Q: An arginine stands out from a helix among the alanines and prolines of this site. It belongs to the target, a putative quinol monooxygenase from Actinomycetes, and the binder is a 67-residue miniprotein.

Target sequence: MPDPSRDGRPRTDGTSPKATFVSINQMQPKDGQRDQLIALLTEFAVSIHAEPGCTHYSVHQAPDETGPLTIIQAYSSVEAFDEHAVWMRPNVPRLAALLAAPLRPPVLYESVPLSGNPKESLRPGPA

Starting binder: NLRRDLDYFVDEEKVERLIELYRKYGDKLSEEEFKKKVMKVLDTDEENYTEGVIEALEEYFEELERQ

This is the structural model for those sequences.
């Protein structure tokens, strides 16, 4: 008799019972400080990716490398996001110093589950 | 959590001090004078950080008024 449901939910069924929480920020660098801002966000990446509840961290810009950077982070729980905030706090003044405007707090979203076959290649690999 | 935005920027102890400061002086001082008091609580002179905290503090009180 084959084991019909050892893990209970195939990854390809498109349902996710767990909530996922996404933080989206946009940050306009000061004139001449875009590379410094990218370098600082890159510096954070090691620690942020190591956070147990972090499932995604990426930084984006327009193809012409103008305008704000967009930072996308994802967490397995609101508590995991709050743990990230504890780590981030001492770094916030350094981040703000590179911005053209006051730093805004992240907006936290709960992901809405979508039916169907989500692309598995969008998920992070094993750590 | 009404304080999540503040909690992102500032430790719990400093959040409490900032809330007290805003209650006491929020509409009594000029923007510059209030910002200087906030900078002392935050132990910083970085304006983009301080102004971000002040915006989060103002939003917290606006949200309390709606509760």

How do they meet?

A: Every structure and binding change here comes from a computer prediction, with nothing measured. That arginine, R89, hydrogen-bonds to the backbone of binder D7 and V10. The binder's first helix sets Y8 and F9 against mostly nonpolar target residues, while its fourth helix meets the target loop around P102. Each mutant is compared with the template, the best design so far.

Q: Sort the binder swap E12D into one of three bins: stronger, weaker or unchanged.

A: Stronger, as predicted, so it enters the template. Neither acid touches the target steadily. Binder Y8 trades target F81 and A85 for V92 and P105, and binder R4 leaves F81, but the contacts offer no clear cause.

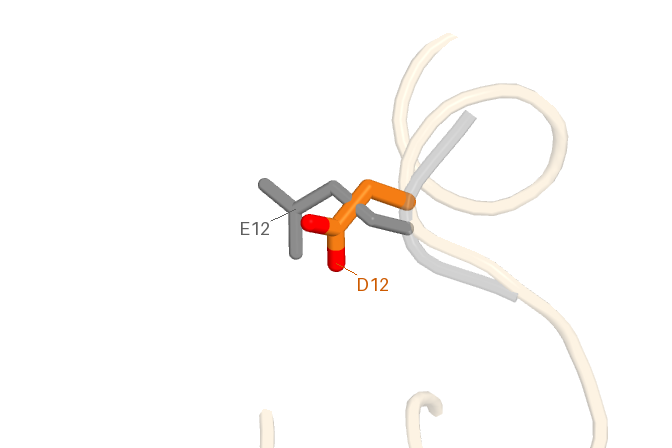
E12D, with no target residue near enough to draw; close-ups show the old side chain gray, the new one orange and target residues blue. Here and below, any dashes link polar atoms that lie close in one sampled model; the discussion ignores those that don't recur across predictions.

Q: Tell me whether D5V affects binding.

A: It seems to: predicted binding weakens. Valine rests on target P105 as aspartate does, while binder Y8 shifts from target V92 to A85. This position may prefer a polar side chain.

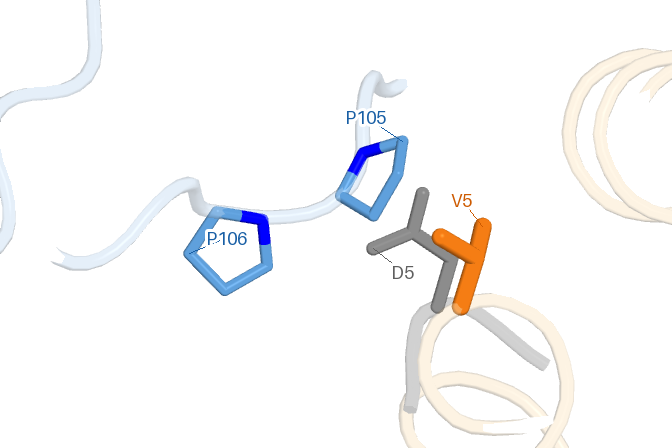
D5V with target P105 and P106.

Q: Does E46R reduce affinity?

A: Yes, sharply, in the prediction. The loop glutamate lies against target A96 and A97. Arginine keeps A97, loses A96 and reaches P93, hydrogen-bonding to its backbone. The new bond apparently cannot make up for the altered fit or reversed charge.

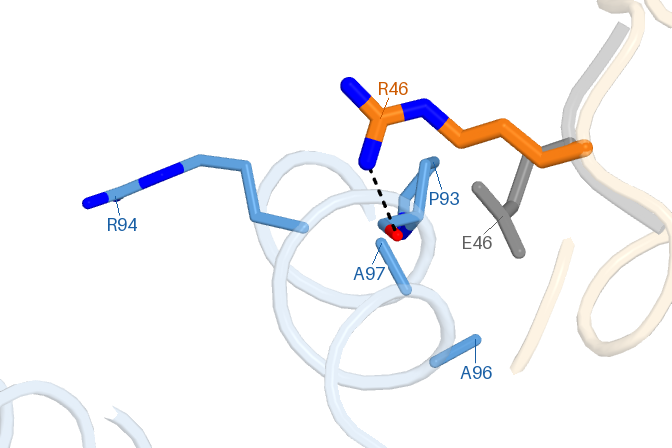
E46R with target P93, R94, A96 and A97.

Q: Rate N48L: helps, hurts or neutral?

A: It hurts predicted binding badly. Asparagine nestles against target A96, A101 and P102, hydrogen-bonds to the L99 backbone and pairs its own backbone with that of L103. Leucine keeps only the A101 and P102 contacts. It has no amide to offer the loop's backbone, a likely reason for the loss.

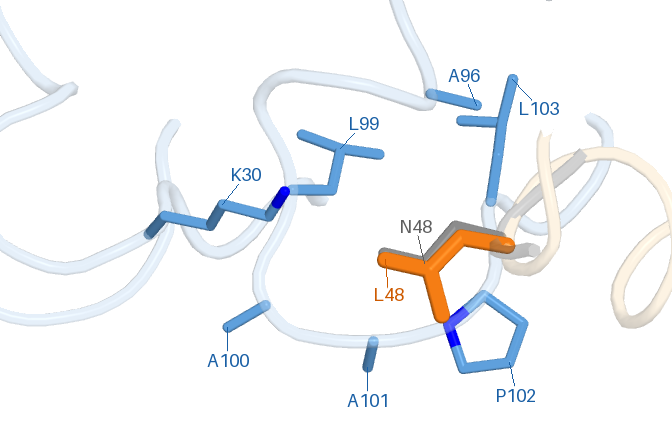
N48L with target K30, A96 and L99 through L103.

Q: Which bin does D11H fall into?

A: Weaker, by prediction. Both residues only graze target R89, and binder Y8 again moves from target V92 to A85. Losing a negative charge near the arginine may matter, though the contacts don't establish it.

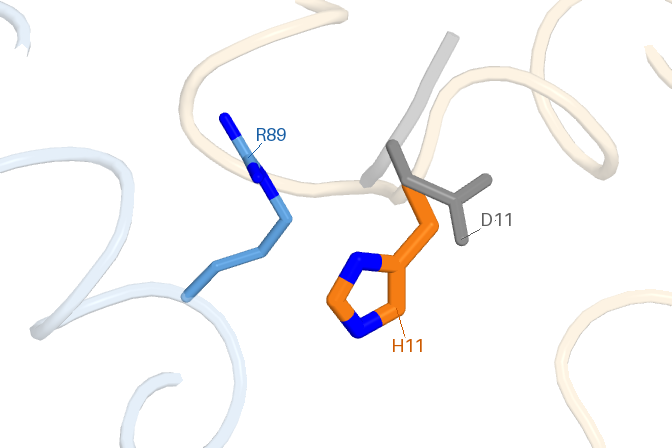
D11H with target R89.

Q: Does E55I affect binding?

A: It seems to: modelled binding improves, and the swap is kept. Glutamate only brushes target P102 and R104, whereas isoleucine sits firmly on both, plausibly because it suits the proline ring and the arginine's hydrocarbon stem. The backbone of binder G52 also gains a hydrogen bond to R104, and binder Y8 reaches target L103.

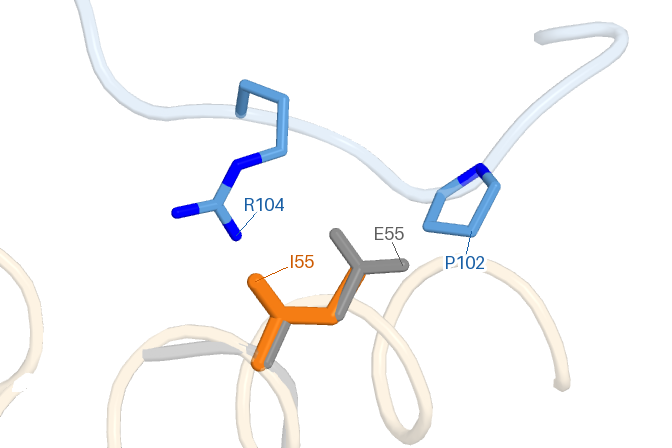
E55I with target P102 and R104.

Q: Do D5N, V10A and A56S together reduce affinity?

A: Yes, predicted affinity falls steeply. Binder N5 still touches target P105, A10 keeps the backbone bond to target R89, and S56 turns a glancing contact with target R104 into a hydrogen bond. However, binder F9, E46 and N48 lose target L103, A97 and A96, respectively. No single swap can be blamed from this mutant.

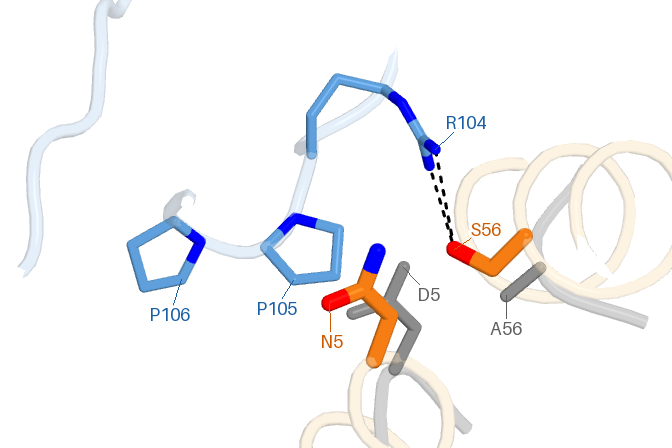
D5N and A56S with target R104, P105 and P106.

Q: How does V10A rate alone?

A: Neutral in the prediction, so the template stands. The bond to target R89 uses the binder's backbone, which alanine supplies as well as valine does. This swap alone doesn't account for the preceding drop.

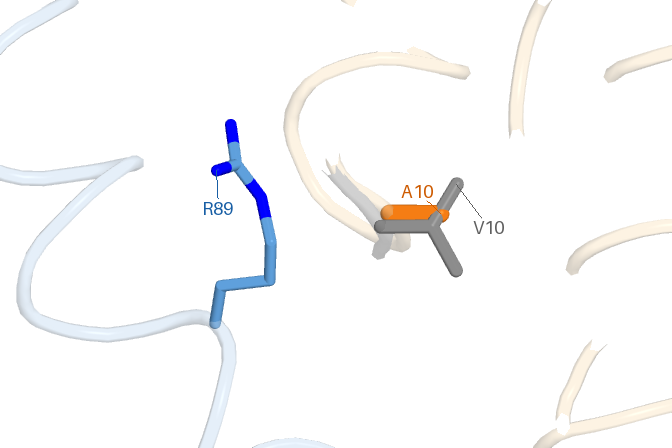
V10A with target R89.

Q: Sort E46D: stronger, weaker or unchanged?

A: Far weaker, as modelled. Glutamate rests on target A97 in this template, but aspartate, one carbon shorter, hardly reaches A96 or A97. The bond from binder G52 to target R104 goes too. Since the charge is the same, reach appears to matter.

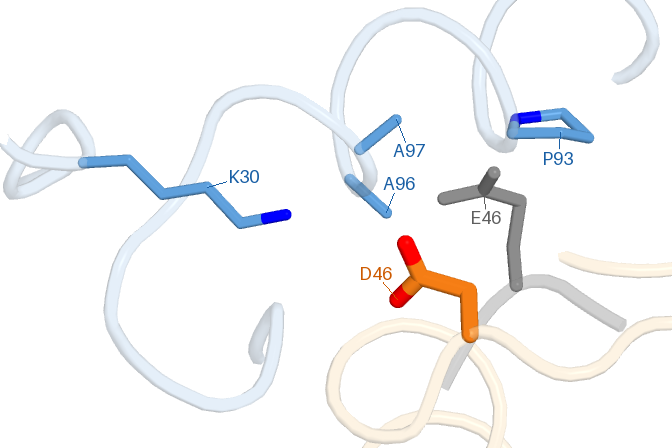
E46D with target K30, P93, A96 and A97.

Q: Tell me whether D5N, F9L and V10A together affect binding.

A: They seem to: predicted binding improves, and all three join the template. Binder N5 and A10 preserve the contacts with target P105 and R89. Phenylalanine at position 9 covers target V92, L103 and P105, while leucine touches only P105. Binder Y8 exchanges target V92 and L103 for F81, and binder R4 gains target L108. The smaller residue may let the helix settle differently, but F9L is not isolated, so the credit belongs to the set.

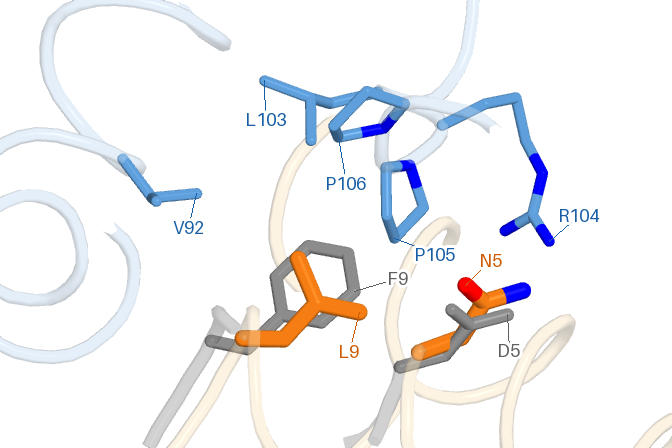
F9L and D5N with target V92 and L103 through P106.

Q: Does E46W lower affinity?

A: Yes, the computed loss is large. Like arginine, tryptophan gives up target A96 for P93 while keeping A97. With longer, shorter and bulkier replacements all faring poorly, glutamate's combination of size and charge seems to suit this spot.

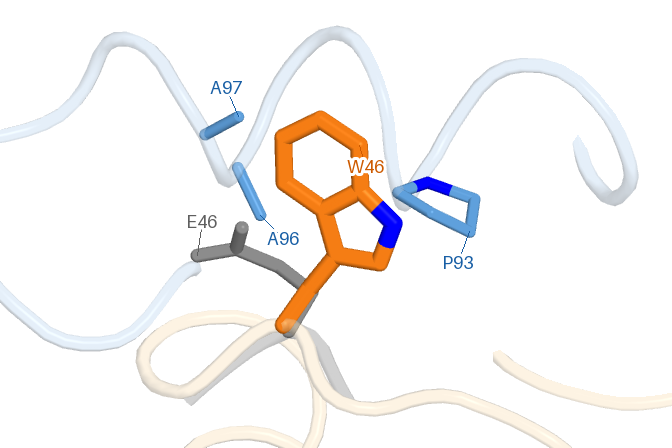
E46W with target P93, A96 and A97.

Q: Rate E46A, E51D and I55L as a group.

A: They hurt predicted binding. Binder D51 stays on target P102, and L55 on P102 and R104, but A46 loses steady contact with the target. That makes E46A a suspect, though the three effects are mixed together.

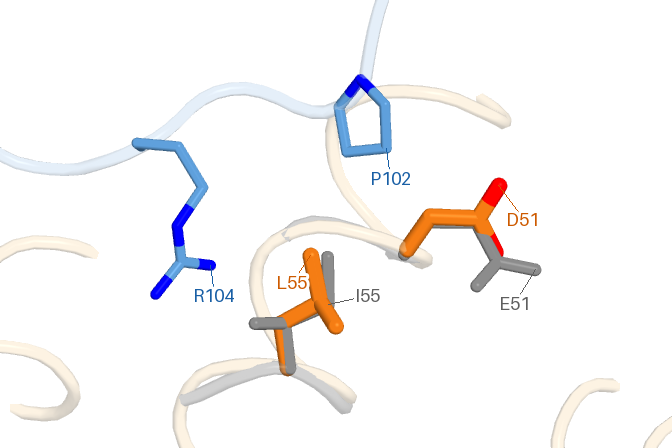
I55L and E51D with target P102 and R104.

Q: Which bin for A10D?

A: Far weaker, by prediction. Alanine's backbone bonds to target R89, but with aspartate no reliable bound arrangement emerges, so there are no new contacts to interpret. An acid near an arginine sounds attractive, yet it might disturb the loop that presents this backbone.

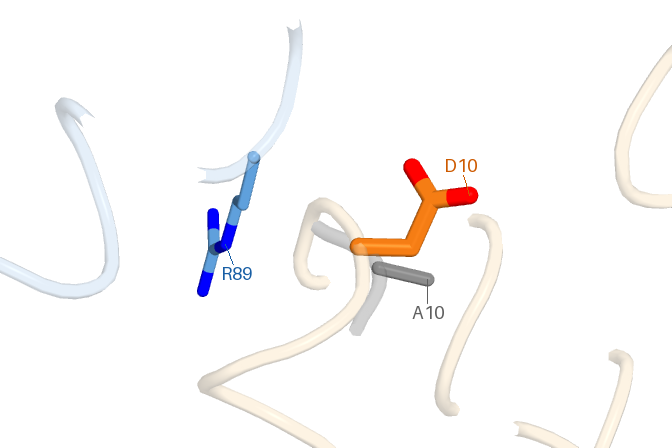
A10D with target R89.

Q: Does N48I affect binding?

A: It seems to: modelled binding weakens. Isoleucine retains only target A96, losing A101, P102 and both hydrogen bonds. Binder E46, E51 and G52 also lose contacts. As with leucine, a nonpolar side chain seems unable to hold the target loop as asparagine does.

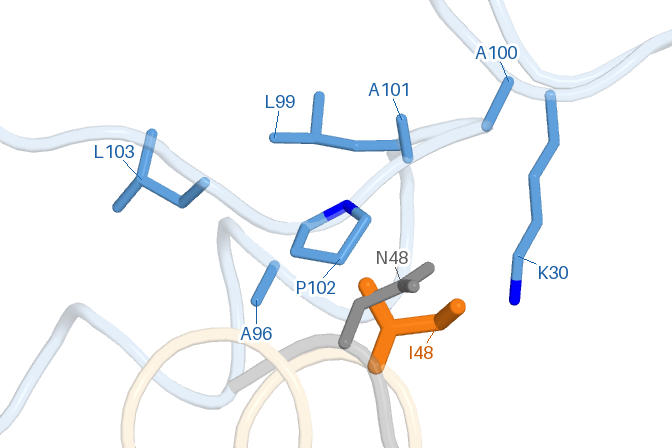
N48I with target K30, A96 and L99 through L103.

Q: Does E51D alone reduce affinity?

A: No, predicted affinity stays about level, and the template is unchanged. Either acid lies against target P102. That points toward E46A or I55L as the trouble in their shared mutant.

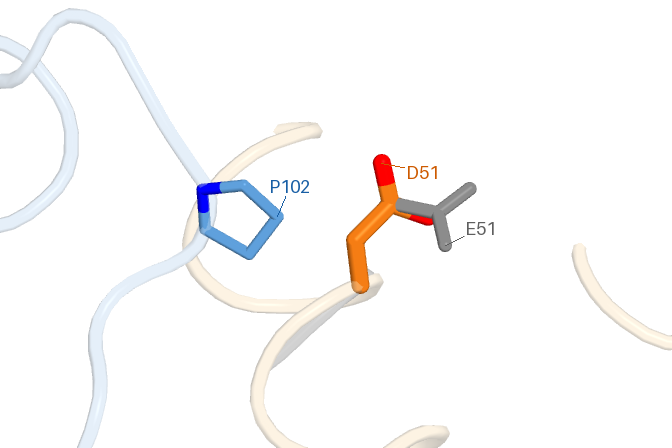
E51D with target P102.

Q: Rate L9Q: helps, hurts or neutral?

A: It hurts greatly in the prediction. Leucine sits on target P105, while glutamine leaves it and only skims R89, V92 and L103. Binder N48 gains hydrogen bonds to the backbone of target A96 and A101 but stops packing against A101 and P102. A polar amide probably suits this greasy patch less than leucine or phenylalanine does.

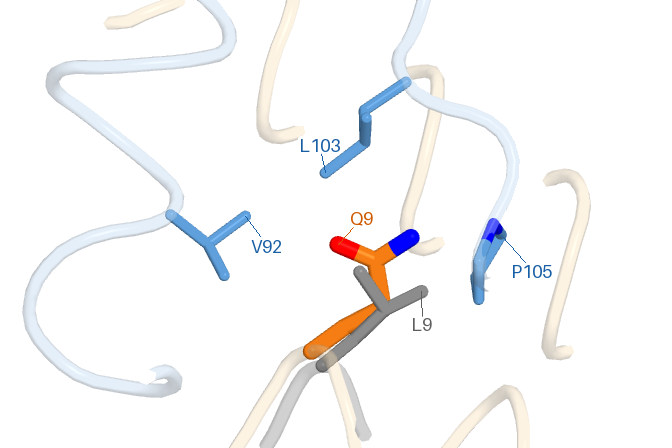
L9Q with target V92, L103 and P105.

Q: Which design comes out best overall?

A: The one carrying D5N, F9L, V10A, E12D and E55I. It is predicted to bind far better than the start, with a confidently modelled interface that includes a salt bridge from binder E59 to target R104.

Final binder: NLRRNLDYLADDEKVERLIELYRKYGDKLSEEEFKKKVMKVLDTDEENYTEGVIIALEEYFEELERQ

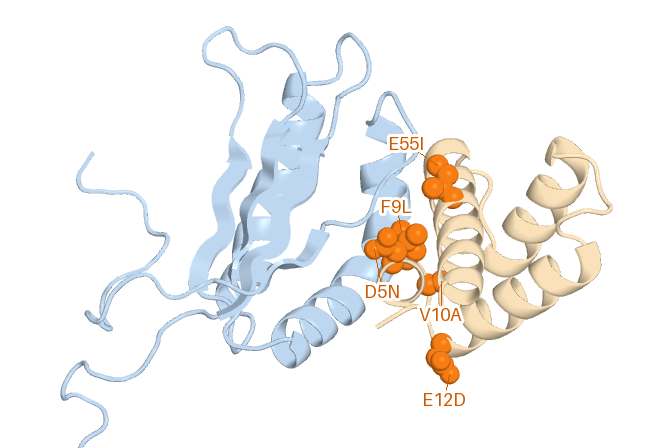
The final complex, with the target pale blue, the binder pale orange and side chains that differ from the start as orange spheres.

Q: What does this target want from a binder?

A: The predictions favor nonpolar side chains on its prolines, with hydrogen bonds placed alongside. On the binder's first helix, Y8 spans target F81, A85, M88, P105 and P106, although it is never swapped. Position 9 favors a hydrophobic residue on P105, and position 5 a small polar one. The backbones at 7 and 10 engage target R89, with alanine or valine tolerated at 10.

Across the site, the predictions favor glutamate at binder position 46 against target A96 and A97, asparagine at 48 for the target loop's backbone, and isoleucine at 55 over target P102 and R104. Either acid serves at 51. Aspartate is favored at 12, for unclear reasons.

They argue against replacing E46, putting a nonpolar residue at 48, or using valine at 5, glutamine at 9, aspartate at 10 or histidine at 11. An added hydrogen bond is no guarantee of stronger predicted binding when nearby packing is lost.